The target is an HTH LytTR-type domain-containing protein from Lactobacillales.

Target sequence: MNTYVTVQQENTQEHFQVSLHFSEDQLRLFRSRGFRRPTIQNLQLTEIKHLYINELMGSPIVSFFYRDRRYTFYQFGPAVIEYLKEHLVA

Starting nanobody, numbered sequentially along the chain: EVQLVESGGGVVQPGRSLRLSCAASGFSLSNYGMHWVRQAPGKGLEWIGNINIIGRTKYNPSLKSLVTISRDDSTNTLYLQMNSLRAEDTAIYYCARSDRVRVLSPSDLDYWGKGTLVTVSS

The predicted pose of the binder on its target:
């Protein structure tokens, strides 16, 4: 499932598209980089903290903290925010 | 300063119902998973259930017919309703907070109340 993400760490931030996949214990982020090999991140669900679900300018967001980085996911198509909520809000 | 204060404990007769309260300050209940845990005399901690940030509840399967967790966001108060109380429900009841999306053990709960004692006795 595809979405747009902002990843913030102290003095840096990146904005990019990812494909999301939840397993029982992980959230996997696939980042396409054009002709380069895609980047894969595996986030352990047990290490995700500070889950925050709200709106930004009237659009839903899901945000959390993982290993010194804040991840913010935006509405991108009709189902991604509910997919995130379903798997993060246990 | 984060604080959790349980109240409503006391001595009740078997078969009666009791509602416990947990007043929270220093944070909004709607932003955290909130849990009830109990400890009977001489026993370990027993998880009762939780209410997540979207208001969905989960319960220990052995207790789910006897308990209901709710919260009132306007008063920042968490509740535990207990019905058909039995002598084995005698315990110290704690409310606790989690900032984690997965809680697997008591160490995943970052703030605890001091507890309120419930004694079920005829």
């Amino acid at each position: 499932m595809n979405t747009y993400v902002t990843v913030q760490q102290e003095n840096t931030q990146e904005h990019f598209q990812v494909s999301l996949h939840f397993s029982e214990d992980q959230l996997r982020l696939f980042r396409s980089r054009g002709f380069r090999r895609p980047t894969i991140q595996n986030l352990q669900l047990t290490e995700i903290k500070h889950l925050y679900i709200n709106e930004l300018m009237g659009s839903p967001i899901v945000s959390f903290f993982y290993r010194d980085r804040r991840y913010t996911f935006y509405q991108f198509g009709p189902a991604v925010i509910e997919y995130l909520k379903e798997h993060l809000v246990a | 300063e984060v604080q959790l204060v349980e109240s409503g404990g006391g001595v009740v007769q078997p078969g009666r119902s009791l509602r416990l309260s947990c007043a929270a300050s220093g944070f909004s209940l709607s932003n955290y998973g909130m849990h009830w845990v109990r400890q009977a005399p001489g026993k370990g901690l027993e998880w009762i259930g939780n209410i997540n940030i979207i208001g969905r509840t989960k319960y220990n399967p052995s207790l789910k017919s006897l308990v209901t967790i709710s919260r009132d966001d306007s008063t920042n108060t968490l509740y535990l309703q207990m019905n058909s109380l039995r002598a084995e429900d005698t315990a110290i009841y704690y409310c606790a907070r989690s900032d984690r999306v997965r809680v697997l053990s008591p160490s995943d709960l970052d703030y605890w109340g001091k507890g309120t004692l419930v004694t079920v006795s005829s």

The structures and binding effects described here are predictions rather than measurements, and may be mistaken.

## Variant 1: R100L and R102I

Substituting R100L and R102I in the binder's CDR3 lowers predicted affinity relative to the starting design, which serves as the reference. There, R100 lies against target K49 and hydrogen-bonds to the backbone of target T46. Binder R102 rests on target L45 and T46 and hydrogen-bonds to the backbone of target H87 and L88. Aliphatic side chains cannot make these bonds, which may explain the loss, but the variant has no reliable bound model.

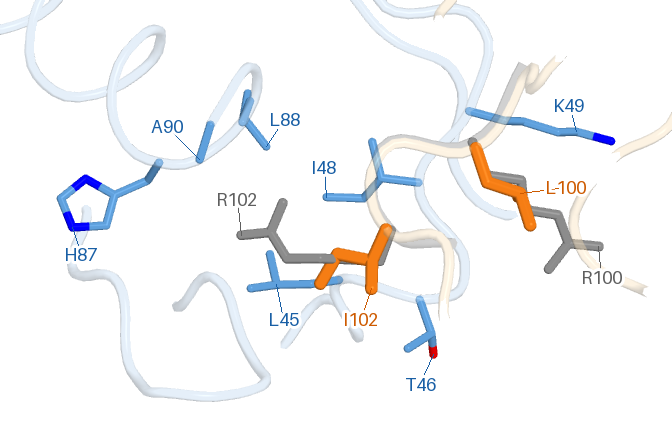
R100L and R102I near target L45, T46, K49, H87 and L88, with old side chains gray, new ones orange and target residues blue. Only one of the repeated predictions is pictured each time, with dashes for its possible hydrogen bonds; the text goes by what most predictions agree on, which may be fewer bonds.

## Variant 2: K58M and D99L

K58M in CDR2 with D99L in CDR3 is strongly disfavored by the calculation. In the reference, K58 touches the target's terminal A90 and hydrogen-bonds to its backbone, while D99 lies against target K49 and H50, bonding backbone to backbone with H50. Both substitutions remove a charge, but the variant cannot be placed with confidence and their effects cannot be separated.

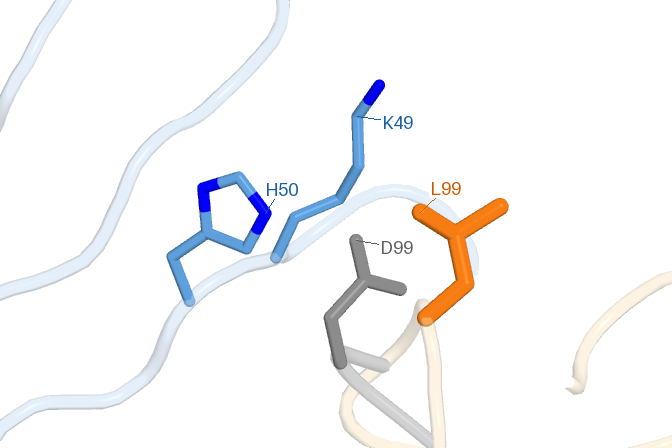
D99L beside target K49 and H50.

## Variant 3: I53L and R100S

The pair I53L and R100S is predicted to be harmful. Binder I53, in CDR2, sits on a hydrophobic patch formed by target L51, I53 and V89. Leucine branches differently and may fit less well, while serine is probably too short to reach along target K49 as arginine does. The variant's binding position is uncertain, so either could be responsible.

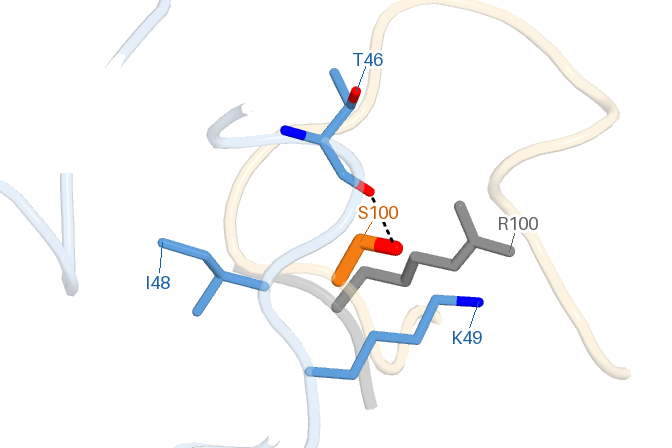
R100S near target T46, I48 and K49.

## Variant 4: D99T

With D99T alone, predicted affinity is lower. No dependable complex emerges, although threonine could in principle keep the backbone bond to target H50. The aspartate side chain therefore seems to matter, perhaps because its negative charge suits the neighboring target K49 and H50, or because it supports the shape of CDR3.

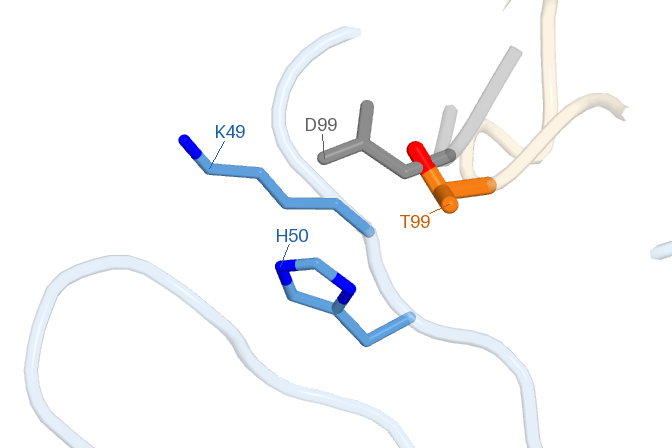
D99T next to target K49 and H50.

## Variant 5: R100D

R100D gives much lower predicted affinity. Aspartate has neither arginine's long stem to lay against target K49 nor a side-chain donor for the backbone of target T46. A nearby lysine is evidently not enough to make an acid favorable here. Lost reach is a plausible cause, though the new contacts cannot be modelled reliably.

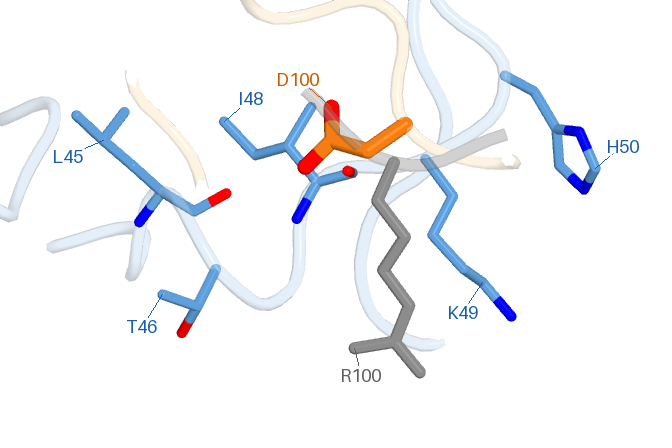
R100D, overlaid on the reference pose, with target T46, I48, K49 and H50.

## Variant 6: I53T

The calculation disfavors the binder substitution I53T. Threonine keeps isoleucine's branching but is smaller and would bring a hydroxyl to the nonpolar patch of target L51, I53 and V89. The variant has no well-defined placement, but the result suggests that this patch needs a hydrophobic partner.

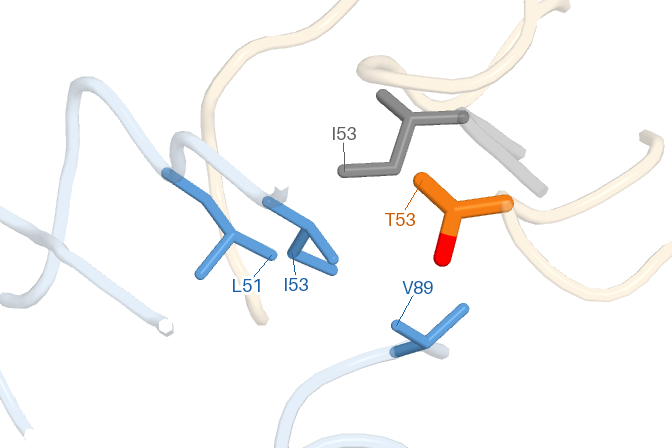
Binder I53T facing target L51, I53 and V89.

## Variant 7: I54L and V101I

Combining I54L in CDR2 with V101I in CDR3 raises predicted affinity, and this variant becomes the reference. L54 rests on target V89 just as isoleucine does. I101 keeps valine's backbone bond to target I48 and its contacts with target I48 and L51, and now also reaches L45 and L88 in the target's helices.

Fuller occupation of this hydrophobic site by a slightly larger side chain is the likeliest explanation, although I54L may contribute. The gain comes even though binder K58 loses its hydrogen bond to target A90.

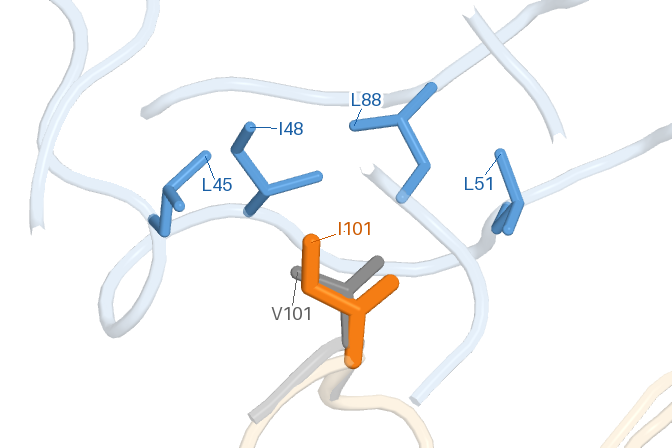
V101I among target L45, I48, L51 and L88.

## Variant 8: I101V and D108E

The modelled interface deteriorates with I101V and D108E. Valine still touches target I48 and L51 but withdraws from target L45 and L88. Binder position 108, also in CDR3, makes no lasting target contact as either acid. Since binder L54 is still present, the result supports a role for the larger side chain at 101, though an indirect effect of D108E remains possible.

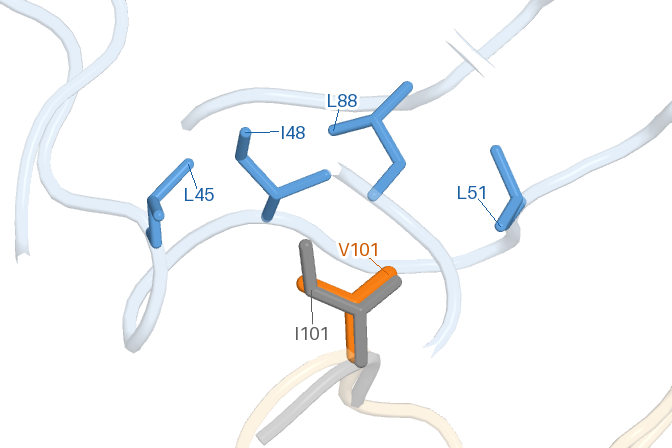
I101V with target L45, I48, L51 and L88.

## Variant 9: L54A

L54A is predicted to be harmful. Alanine only grazes target V89, where leucine makes proper contact. Elsewhere, binder R102 loses its bond to the backbone of target L88 and its contact with target A90, while binder K58 regains its bond to A90. Bulk at position 54 appears to cover V89 and may also steady the surrounding interface.

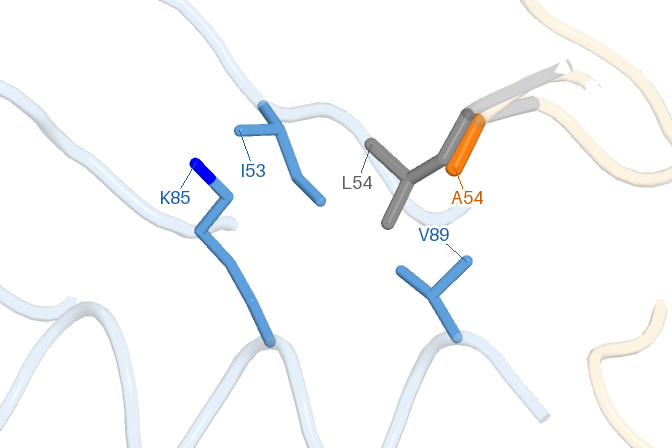
L54A near target I53, K85 and V89.

## Variant 10: S98A and D110S

Predicted affinity is much higher with the CDR3 substitutions S98A and D110S, and both enter the reference. Neither position has a stable target contact before or after. The changes appear elsewhere: binder Y32, in CDR1, gains a hydrogen bond to target H50, while binder R100 loses its bond to target T46 and binder I101 loses contact with target L45.

These contacts do not readily explain so large a gain. The substitutions may alter how CDR3 sits against the rest of the nanobody, but neither can be credited individually.

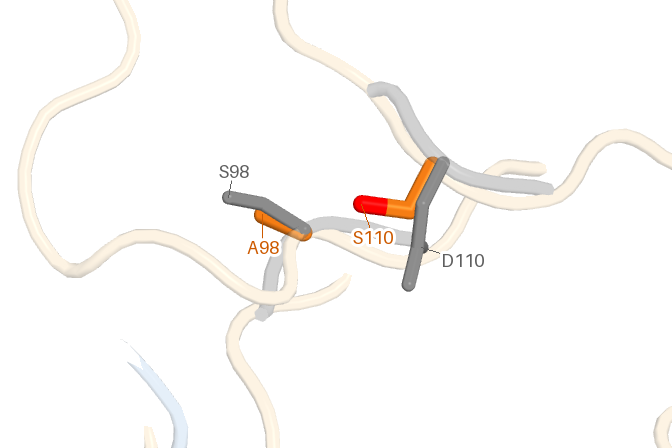
S98A and D110S, with no target residue close enough to be drawn.

## Variant 11: R100Y

R100Y is favored by the calculation and is carried forward. Arginine in the reference now only lies against target K49. Tyrosine keeps that contact and adds target E47, and binder I101 again reaches target L45. The ring probably offers a broad surface to the carbon portions of the two charged side chains. Leucine, serine and aspartate offer less surface, although they appear in an earlier background and only aspartate is tested alone.

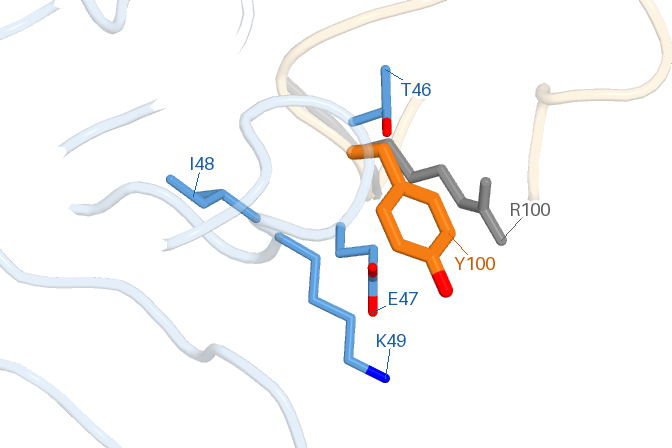
R100Y beside target T46, E47, I48 and K49.

## Variant 12: D99Y and R102I

Together, D99Y and R102I are predicted to be very harmful. Tyrosine replaces a small acid beside target H50 with a bulky ring, and isoleucine cannot reproduce arginine's side-chain bonds to the backbone of target H87 and L88. Both are plausible costs, but there is no trustworthy bound structure to distinguish them.

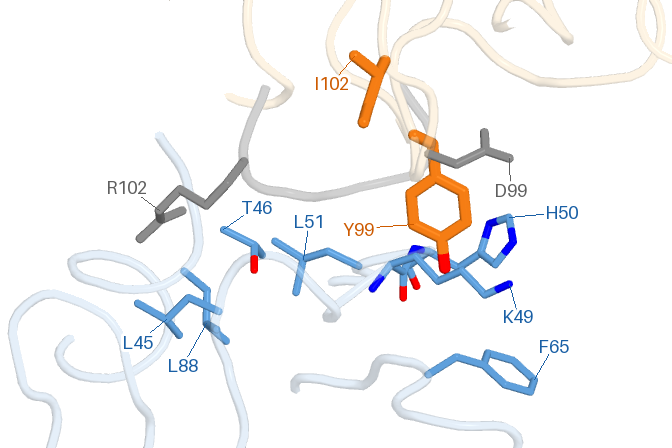
D99Y and R102I, overlaid on the reference pose, near target L45, T46, K49, H50 and L88.

## Variant 13: R97L and I101Q

Predicted affinity falls sharply with R97L and I101Q. Binder R97 only brushes target H50, whereas I101 sits among target L45, I48, L51 and L88. A polar amide would probably be poorly accommodated there. The variant's placement is unresolved, however, and losing R97 could also disturb the base of CDR3.

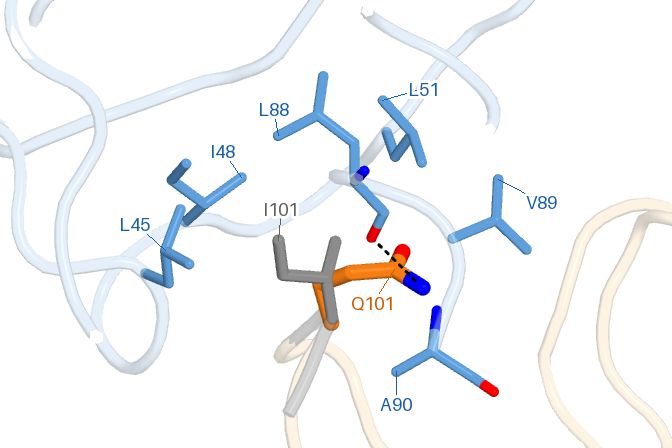
I101Q among target L45, I48, L51, L88 and V89.

## Variant 14: Y32S and D99Y

With Y32S and D99Y, the modelled interface deteriorates markedly. Binder Y32 both touches and hydrogen-bonds to target H50, while the shorter serine has no persistent target contact. Y99 still touches H50 and keeps the backbone bond. The visible loss is thus at position 32, but removing the charge at 99 may also matter, as D99T suggests.

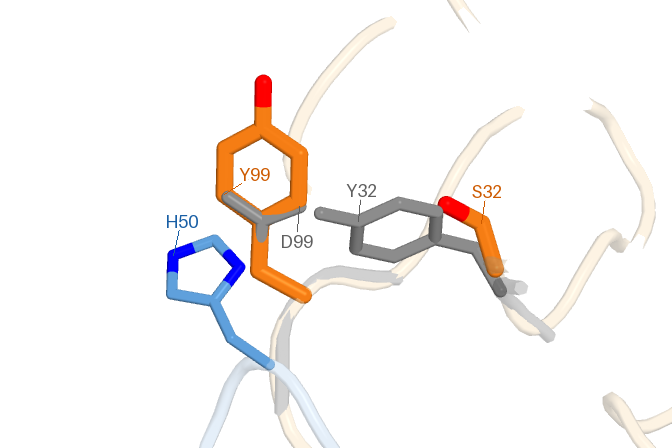
Y32S and D99Y around target H50.

## Variant 15: N52R and Y100R

The calculation strongly disfavors N52R with Y100R. Binder N52, in CDR2, lies against target V89 and hydrogen-bonds to the backbone of target A90, an arrangement that a long arginine may not fit. Y100R removes the ring that rests on target E47 and K49. That reversal only undoes the more moderate gain of variant 11, so N52R probably adds a cost, though no reliable model shows how.

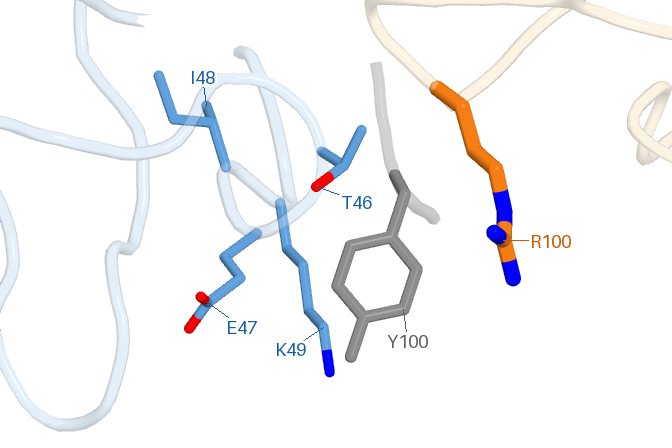
Y100R near target T46, E47, I48 and K49.

## Variant 16: Y32N and D99S

Y32N paired with D99S leaves predicted affinity far lower. Asparagine can form hydrogen bonds, yet it makes no stable contact with target H50, suggesting that tyrosine's length or ring is needed. S99 retains the backbone bond to H50 but no longer packs against it. As in variant 14, keeping that bond is not enough to preserve predicted affinity.

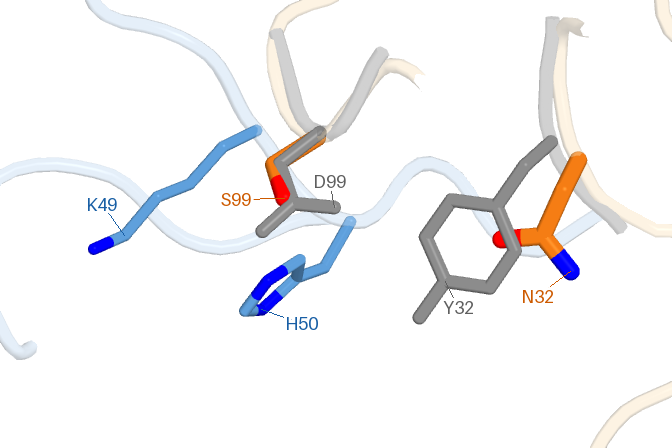
Y32N and D99S beside target K49 and H50.

## Variant 17: N52K and I101V

The combination of N52K and I101V is predicted to be very harmful. K52 touches target V89 and A90 but lacks asparagine's bond to the A90 backbone, and V101 gives up target L45 and L88. In addition, binder Y32 loses its bond to target H50, and binder I53 loses contact with target I53. The drop is larger than in variant 8, which also contains I101V, hinting that a long, positive side chain at 52 unsettles the wider interface.

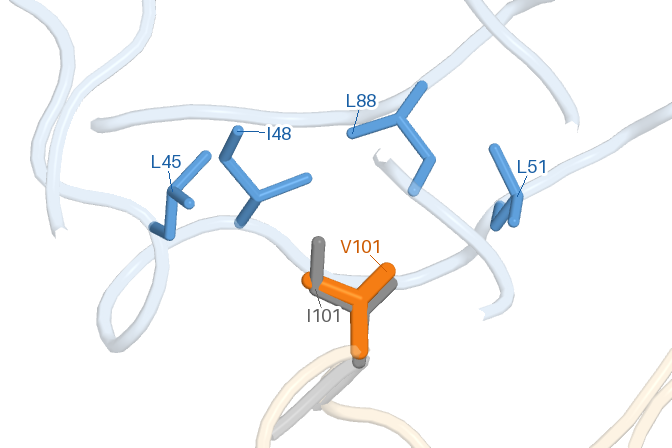
I101V facing target L45, I48, L51 and L88.

## Variant 18: I53S and D99H

I53S with D99H is heavily disfavored by the calculation. Serine would leave little to cover target L51, I53 and V89, and histidine removes the acid beside target H50. The bound arrangement is uncertain, but the outcome agrees with the separate losses from I53T and D99T.

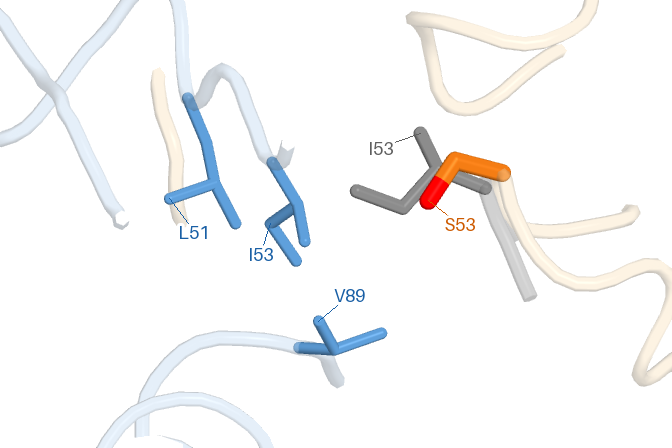
Binder I53S, overlaid on the reference pose, with target L51, I53 and V89.

## Variant 19: I101V and R102I

Predicted affinity is lower with I101V and R102I. Valine again falls short of target L45 and L88. I102 preserves arginine's contacts with target L45 and T46 but not its hydrogen bonds to the backbone of target H87 and L88. Either loss could contribute. The milder outcome than in variant 12, which shares R102I, suggests that D99Y accounts for part of that larger drop.

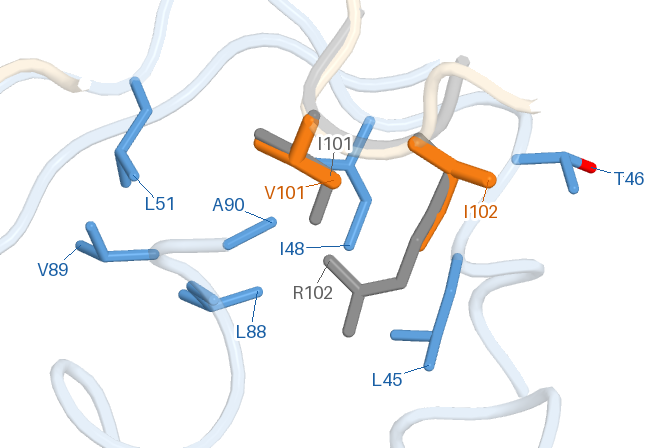
I101V and R102I near target L45, T46, I48, L51 and L88.

## What the predictions favor

The best design is variant 11, which carries I54L, S98A, R100Y, V101I and D110S. Its predicted affinity is much higher than that of the starting design, and its interface is modelled with confidence.

Final sequence: EVQLVESGGGVVQPGRSLRLSCAASGFSLSNYGMHWVRQAPGKGLEWIGNINILGRTKYNPSLKSLVTISRDDSTNTLYLQMNSLRAEDTAIYYCARADYIRVLSPSDLSYWGKGTLVTVSS

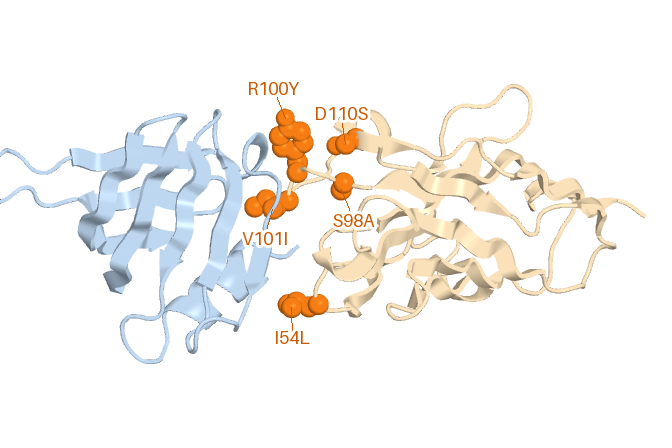
The whole final complex, with the target pale blue, the binder pale orange and side chains that differ from the start as orange spheres.

The predictions favor a binder that covers the target's hydrophobic surface with sizeable aliphatic side chains. Isoleucine at binder position 101 spans target L45, I48, L51 and L88 while bonding to the I48 backbone. In CDR2, isoleucine at 53 covers target L51, I53 and V89, and leucine at 54 adds to the contact with V89.

Around this core, the calculation prefers specific polar and aromatic partners. Binder Y32 and D99 engage target H50, and the ring of binder Y100 lies on target E47 and K49. Hydrogen-bond donors meet the backbone near the target's C-terminus: a compact asparagine at binder 52 for A90, and a long arginine at binder 102 for H87 and L88. The evidence for positions 32, 52 and 102 comes only from paired substitutions. Binder A98 and S110 are strongly favored as a pair despite making no stable target contact, whereas the hydrogen bond from binder K58 appears dispensable.

The predictions argue against small or polar residues at binder 53, alanine at 54, aspartate at 100 and every tested replacement of D99. With less certainty about individual causes, they also disfavor valine or glutamine at 101, short side chains at 32, long positive ones at 52 and isoleucine at 102.